Changing a nanobody against a RelE/StbE family toxin

The target was a RelE/StbE family addiction module toxin from the Parcubacteria group.

Target sequence: MYRIVYTRKFLKDFKKCSKSGISFREKLNEVIELLGSGSTLPEKYKDHKLNGEWEGYRECHILFDLLLVYKYCDKNVELVTLDTHDALF

Starting nanobody, numbered sequentially along its chain: QVKLQESGGGLVQPGESLTLSCAVSVRLSDDTDLGWYRQAPGKQREMVASIFLNWIKRYLDSVKGRFTVSRDNTKNTVKLQMNSLKPEDTAIYYCNAKFIRPDGTRDYWGQGTQVTVSS

A model of the two together, with the target as the first chain:
């Protein structure tokens, strides 16, 4: 079981994203639960590794227009940023 | 200084319920990551439940469906409702608060409250 680390960047992005519907909350909660258990995300989240300057990070699609960037480090999973771009990387 | 004080522990029989409460000495906001941990004799401390933003809740698998974490920011408290208690739930229960700040996360712990479920 991994500790979830809510970074300050993630928190700022979350407050700005204005997403608040039940579907968003359910999807974010499911992703956090699975990441905390170290489980593979379902295909619908389009989870994948990032490259280049983001080597070691992963991203997934919480919504079609909302991406979560995260990283496993030791016994933690850090929620790094939440972005409204199509493809950040 | 942030101070956490647990209450509500005790000795109960299997199948009974307890409600743990934790008073936090500073104002809580939705982005304070609050949780309950436990440590049984000879075992490592483990997360039992956590709550962030009032709706992101995580539970230890063995307590899912029996335990419920909640928070009341107006009263600066976090609670753990423990139903259908089992002898394996016997432990010291600790309240934890994580404050997210520009220079990092600050962890605070209570002193713990004993929960004993007779076998």
């Amino acid at each position: 079981m991994y500790r979830i680390v809510y970074t300050r960047k993630f928190l700022k992005d979350f407050k700005k994203c204005s997403k608040s519907g039940i579907s968003f909350r359910e999807k974010l909660n499911e992703v956090i639960e699975l990441l905390g258990s170290g489980s593979t995300l379902p295909e619908k989240y389009k989870d994948h590794k990032l490259n280049g300057e983001w080597e070691g990070y992963r991203e997934c699609h919480i919504l079609f227009d909302l991406l979560l960037v995260y990283k496993y480090c030791d016994k933690n999973v850090e929620l790094v940023t939440l972005d409204t771009h199509d493809a950040l990387f | 200084q942030v101070k956490l004080q647990e209450s509500g522990g005790g000795l109960v029989q299997p199948g009974e319920s307890l409600t743990l409460s934790c008073a936090v000495s500073v104002r809580l906001s939705d982005d304070t990551d609050l949780g309950w941990y436990r440590q049984a004799p000879g075992k490592q401390r483990e997360m039992v439940a956590s709550i962030f933003l009032n709706w992101i809740k995580r539970y230890l698998d063995s307590v899912k469906g029996r335990f419920t974490v909640s928070r009341d920011n107006t009263k600066n408290t976090v609670k753990l409702q423990m139903n259908s208690l089992k002898p394996e739930d016997t432990a010291i229960y600790y309240c934890n608060a994580k404050f997210i700040r520009p220079d990092g996360t600050r962890d605070y712990w209570g002193q713990g409250t004993q929960v004993t479920v007779s076998s």

All structures and binding effects described here were predicted by computation, and none was measured.

1. The binder changes D33N and R101K replaced a CDR1 aspartate lying against target Y6 and a CDR3 arginine grazing target R8. Given these, the model expected diminished binding, so the starting design remained the incumbent. Both new residues kept those contacts, but binder D31 lost its salt bridge to target K15 and binder I100 left target L11. Any harm may have been indirect.

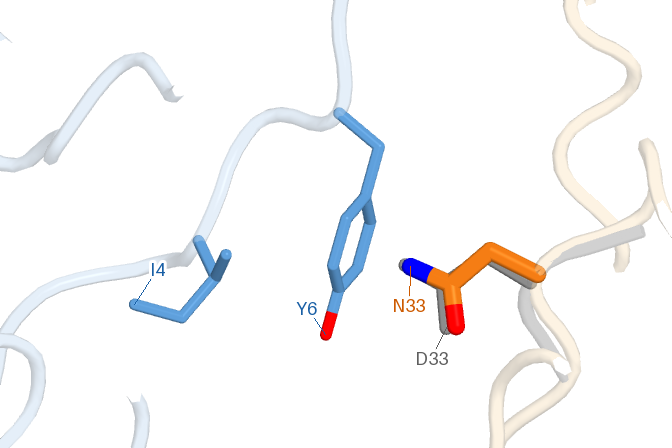
D33N is shown near target I4 and Y6, with the old side chain gray, the new one orange and target residues blue. Each close-up shows one of several predicted models, with close polar atoms joined by dashes; a bond that most other predictions lack is treated as absent in the text.

2. D33M came with two CDR2 changes, W55E and I56V. Binder D33 had touched target Y6, W55 target F14 and R25, and I56 target I32. If these changes were made, binding would probably be severely compromised. No reliable pose emerged, though trading large nonpolar side chains for a charge and a smaller one plausibly suited this hydrophobic surface poorly.

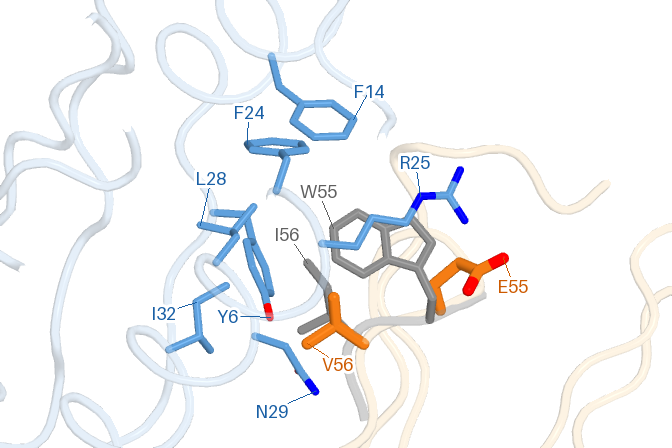
W55E and I56V are overlaid on the earlier pose, near target F14, R25 and I32.

3. D33W and D107Q replaced the binder's contact with target Y6 and its CDR3 salt bridge to target R3. This variant's predicted hold was far weaker, and it could not be placed with confidence. Crowding by tryptophan or loss of the charge pair could have been responsible.

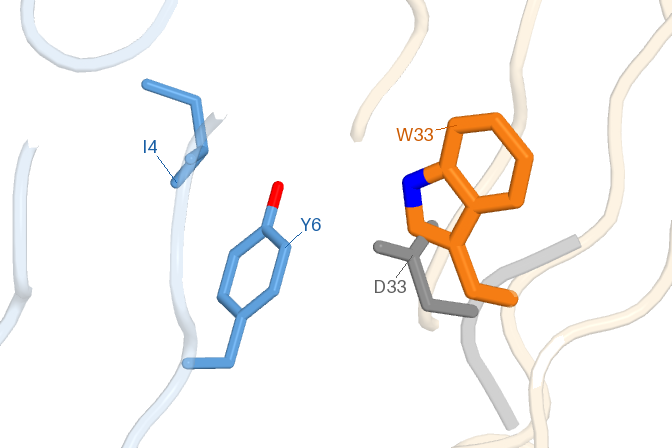
D33W is shown with target I4 and Y6.

4. D33T, W55Y and R101K altered binder residues that had met target Y6, target F14 and R25, and, lightly, target R8, respectively. The model expected poorer binding. T33 only brushed target Y6, while Y55 kept target R25 but lost F14. Binder I56 gained target L28, and binder K98 stopped packing on target R3. The smaller ring may have covered the hydrophobic patch less well.

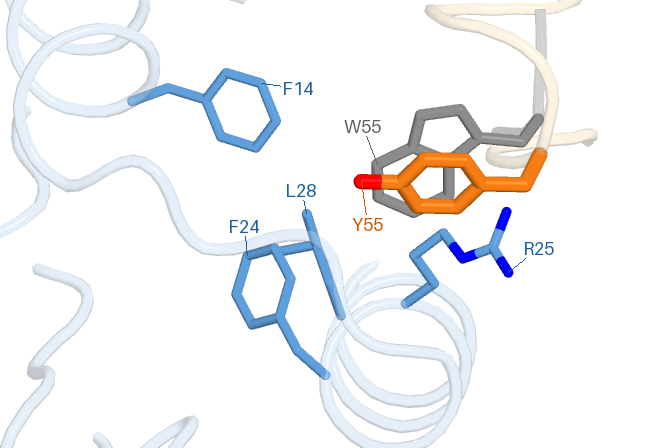
W55Y is shown with target F14, F24, R25 and L28.

5. D31T, D33S and D107L removed three binder aspartates. D31 had touched target L11 and paired with K15, D33 had met target Y6, and D107 had paired with target R3. Binding would probably suffer greatly. The model found no dependable pose, perhaps because a basic target surface had lost its countercharges.

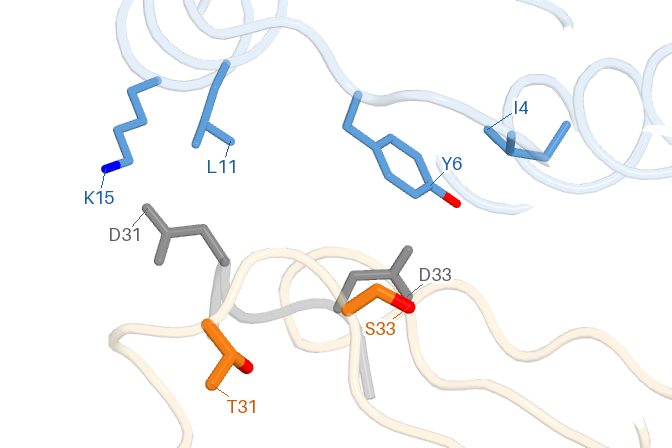
D31T and D33S are overlaid on the earlier pose, near target Y6, L11 and K15.

6. Next came D31E, L53Y and P102D. Binder D31 had engaged target L11 and K15, L53 in CDR2 had rested on target F14, and P102 in CDR3 on target R8. The predicted hold was stronger, and this variant became the incumbent. E31 kept its contacts and also formed a salt bridge with target R8, as did D102. Y53 stayed on target F14, binder I56 joined it, and binder W55 gained a backbone hydrogen bond to target N29. Better charge matching along this helix was a likely contributor.

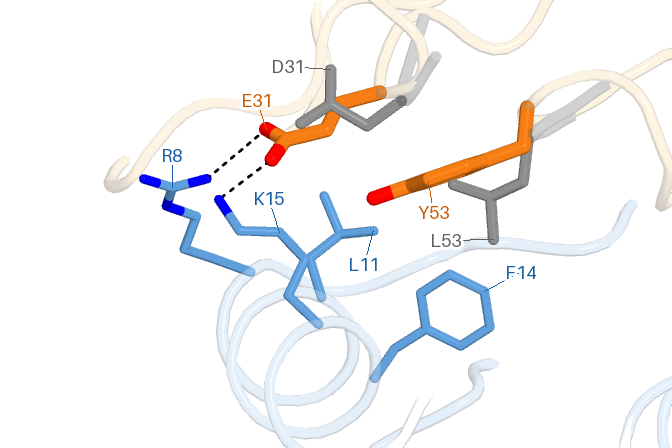
D31E and L53Y are shown with target R8, L11, F14 and K15.

7. F52L and Y59K in CDR2 accompanied I100Q in CDR3. Binder F52 had covered target Y6 and L11, Y59 had skimmed target M1, and I100 had met target Y6, R8 and L11. The model expected essentially unaltered binding, and the incumbent stayed. K59 and Q100 preserved their contacts, while L52 lost target L11. Binder E31 lost its bridge to target K15, binder I56 left target I32, and binder D61 approached the like-charged target E33. The contacts did not explain why this cost so little.

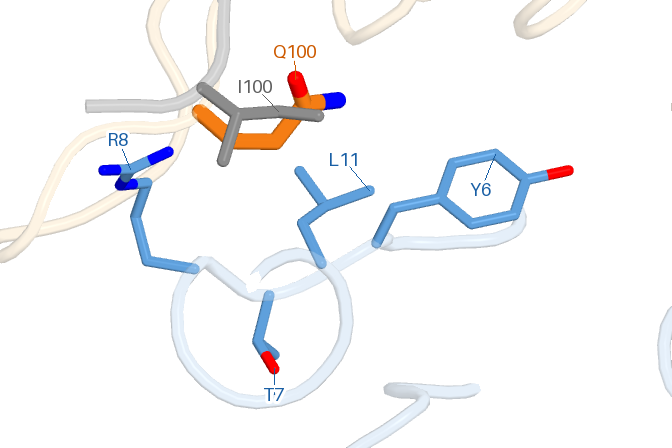
I100Q is shown with target Y6, T7, R8 and L11.

8. K98Y was paired with I100Q. Binder K98 had pressed against the similarly positive target R3, and I100 against target Y6, R8 and L11. Binding would probably improve, and both changes entered the incumbent. Y98 packed on target R3, and Q100 touched target L11 and hydrogen-bonded to the Y6 backbone. Binder N96 gained a hydrogen bond to target R3, and binder K57 took over from W55 in bonding to target N29, although binder E31 lost its bridge to target R8. Relief of charge repulsion seemed a likely reason, but K98Y was not tested alone.

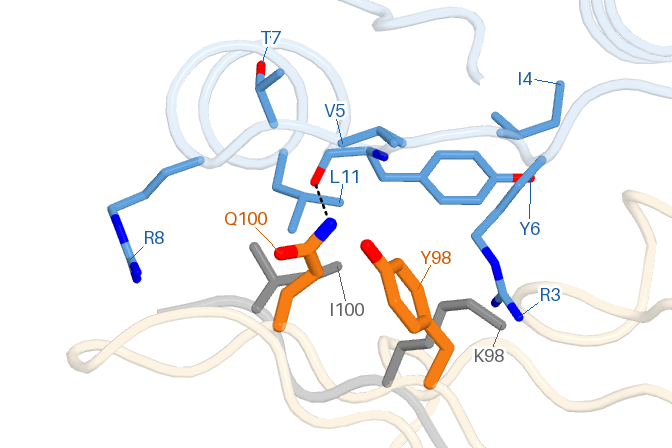
I100Q and K98Y are shown with target R3 through R8 and L11.

9. D30L, N54G and R101L fell in CDR1, CDR2 and CDR3. Binder D30 and N54 had made no consistent contact, and R101 had only grazed target R8. The predicted hold was stronger, making this the incumbent. None of the new residues touched the target steadily, but binder E31 gained packing on target L11 and binder W55 on target F24. Altered loop shape, or removing a positive charge near target R8, might have helped.

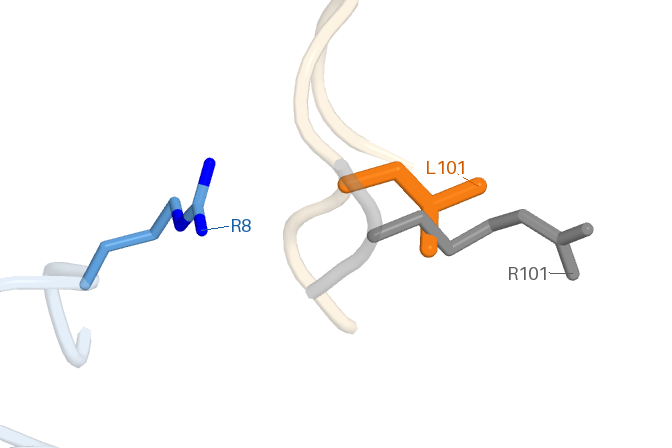
R101L is shown with target R8.

10. E31D, Y53W and Y59F followed. Binder E31 had engaged target L11 and K15, Y53 had lain on target F14, and Y59 by now made a backbone hydrogen bond to target E33. The model expected diminished binding. D31 kept the salt bridge but lost target L11, W53 touched target F14 and K15, and F59 lost the hydrogen bond. The losses apparently outweighed the larger ring's added contact.

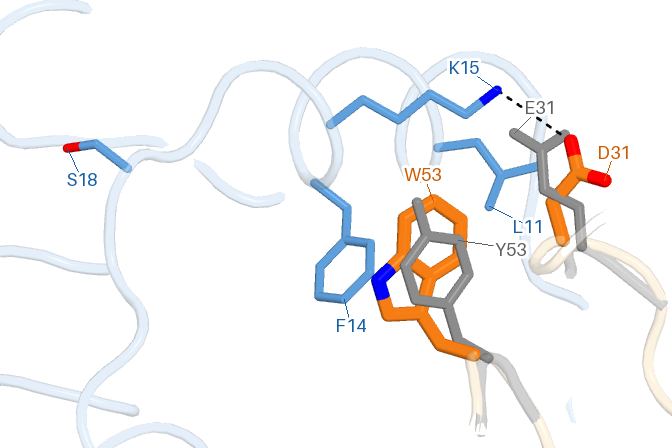
Y53W and E31D are shown with target L11, F14, K15 and S18.

11. Y59I, Y98G and D102N replaced the binder residues that had bonded to target E33, packed on target R3 and formed a salt bridge with target R8, respectively. Binding would probably be compromised. I59 and N102 made only glancing contacts and G98 no lasting one, while binder Y37 and N96 lost their hydrogen bonds to target R3. Removing the ring may have loosened the whole arrangement around that arginine.

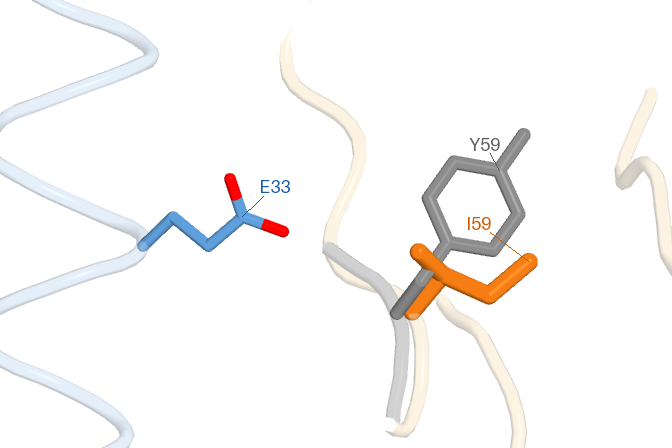
Y59I is shown with target E33.

12. Y53F, R58K and D102V were made together. Binder Y53 had touched target F14, R58 in CDR2 had bonded to the target's Y2 backbone and packed on I4 and E33, and D102 had paired with target R8. The predicted hold was far weaker, with no trustworthy pose. Lysine lacks arginine's flat hydrogen-bonding group and valine cannot pair with a charge, but neither change was isolated.

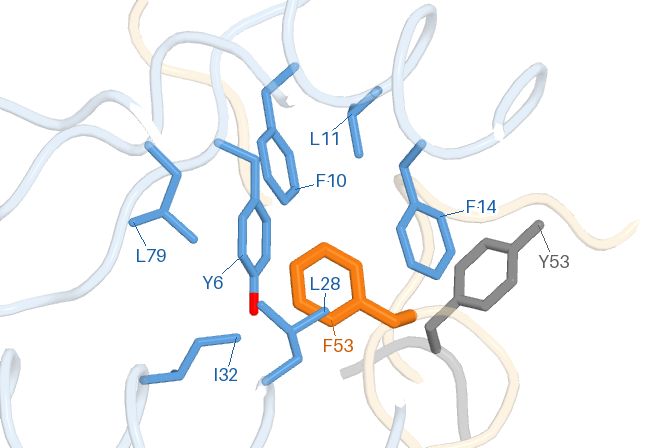
Y53F is shown with target residues including Y6, L11 and F14.

13. Y53T, Y59R and D102N altered the binder's partners for target F14, E33 and R8, respectively. The model expected greatly diminished binding. T53 still met target F14, R59 kept the backbone bond, and N102 offered target R8 a hydrogen bond in place of a salt bridge. Binder E31 regained its bridge to target R8, while binder Y37 lost its bond to target R3. A smaller side chain at 53 and a neutral one at 102 may have mattered, though the contacts hardly explained so large a drop.

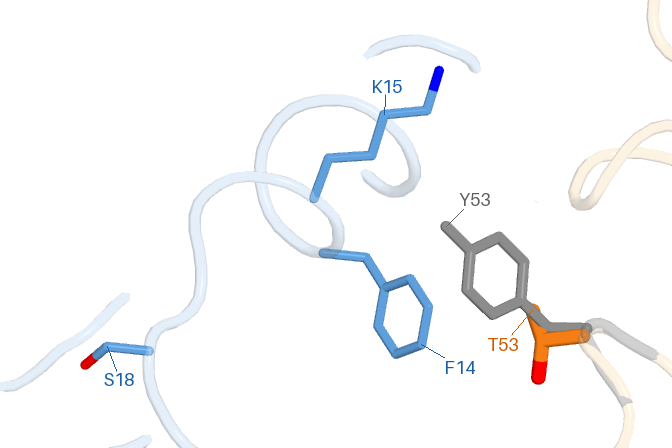
Y53T is shown with target F14, K15 and S18.

14. Y53A and W55E removed two binder rings, Y53 from target F14 and W55 from target F14, F24 and R25. Binding would probably be badly compromised. A53 still touched target F14, and E55 formed a salt bridge with target R25 but lost both phenylalanines. Binder K57 also lost its bond to target N29. A new charge pair was apparently a poor substitute for buried aromatic surface.

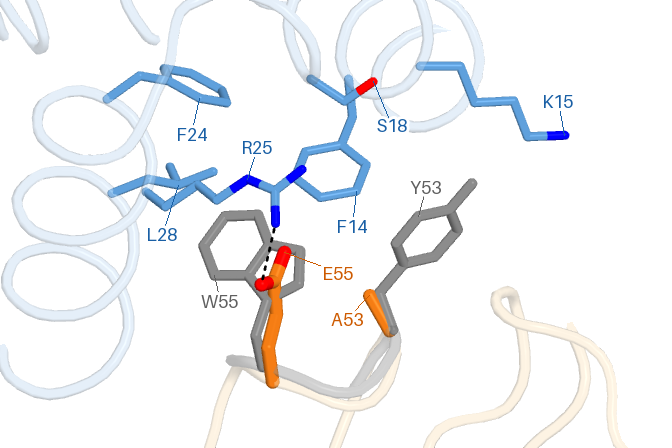
W55E and Y53A are shown with target residues including F14, F24 and R25.

15. E31D, Y59Q and Y98M replaced the binder residues engaging target L11 and K15, target E33 and target R3, respectively. The predicted hold was weaker. D31 retained both contacts this time, but Q59 lost the backbone bond and M98 only skimmed target R3 and I4. Binder Y37 and Q100 gained some packing. Flexible methionine may have supported the arginine less well than a flat ring.

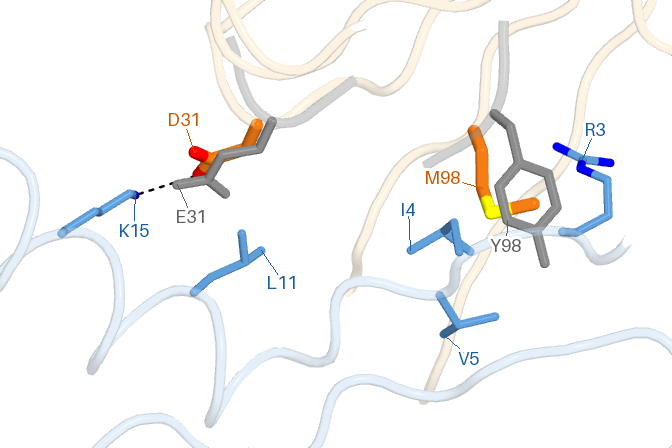
E31D and Y98M are shown with target residues including R3, L11 and K15.

16. W55Q came with N96Q and Q100W in CDR3. Binder W55 had covered target F14, F24 and R25, N96 had bonded to target R3, and Q100 by now only brushed target V5 through R8. The model expected much poorer binding and gave no credible pose. Losing the tryptophan at 55 was a plausible cause, as was crowding in CDR3.

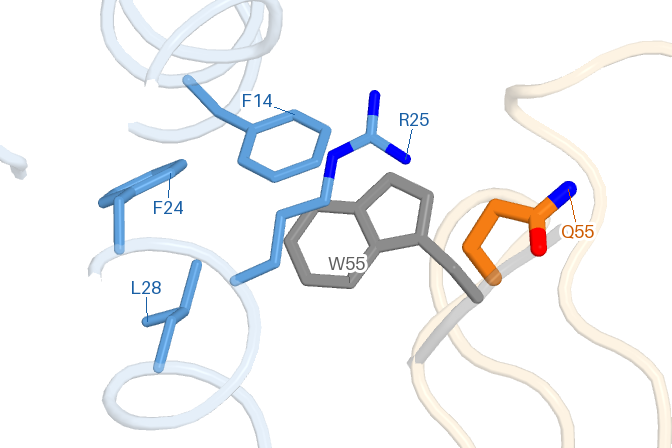
W55Q is overlaid on the earlier pose, near target F14, F24, R25 and L28.

17. I56F, Y59N and N96Y were combined. Binder I56 had packed on target F14 and I32, Y59 had bonded to target E33, and N96 to target R3. Binding would probably be severely compromised. F56 additionally reached target L28 and N29, but N59 and Y96 lost their hydrogen bonds. Binder D33 left target Y6, W55 left target F24, and Y37 lost its bond to target R3. The bulkier residues may have displaced their neighbors.

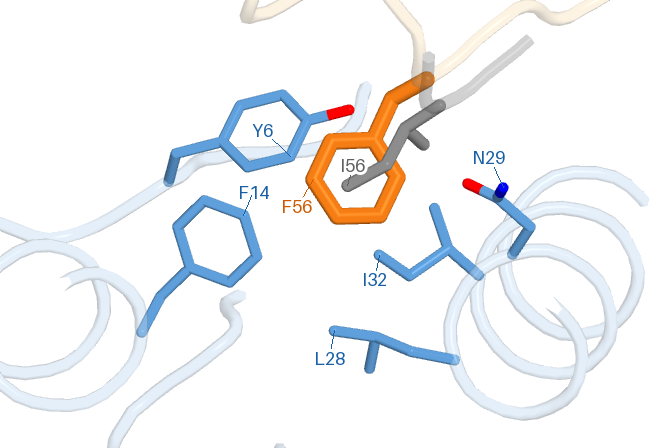
I56F is shown with target Y6, F14, L28, N29 and I32.

The best design was variant 9, carrying D30L, D31E, L53Y, N54G, K98Y, I100Q, R101L and P102D. It had a confidently modelled interface and was predicted to bind far better than the start.

Final sequence: QVKLQESGGGLVQPGESLTLSCAVSVRLSLETDLGWYRQAPGKQREMVASIFYGWIKRYLDSVKGRFTVSRDNTKNTVKLQMNSLKPEDTAIYYCNAYFQLDDGTRDYWGQGTQVTVSS

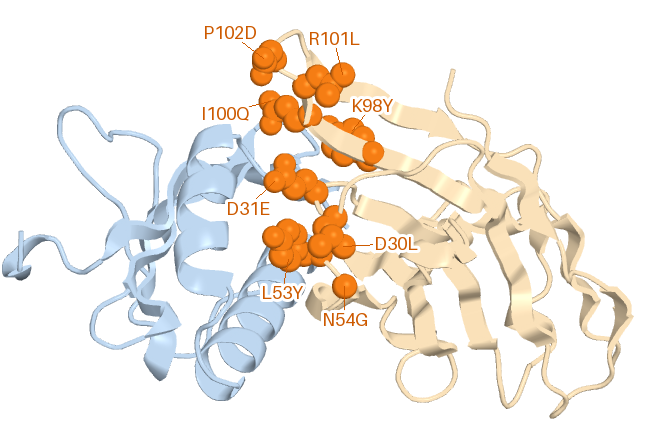
The final complex is shown with the target pale blue, the binder pale orange and the side chains differing from the start as orange spheres.

The predictions favored acidic binder residues facing the target's positive charges: E31 at K15, D102 at R8 and D107 at R3. Around target R3 they also favored a neutral ring, Y98, and hydrogen bonds from framework Y37 and from N96. The hydrophobic surface of target Y6, L11, F14, F24 and I32 suited binder F52, Y53, W55 and I56, although leucine at 52 appeared tolerable. Binder K57, R58 and Y59 supplied hydrogen bonds involving backbone, while framework M47 met target M1 and K64 paired with target E33.

The predictions argued against a positive charge beside target R3, neutralizing the acidic residues, shrinking the rings at 53, 55 and 98, or adding bulk at 56 and 96. Every variant that replaced binder D33 also fared worse. Because changes always came in groups, each of these preferences remained an inference.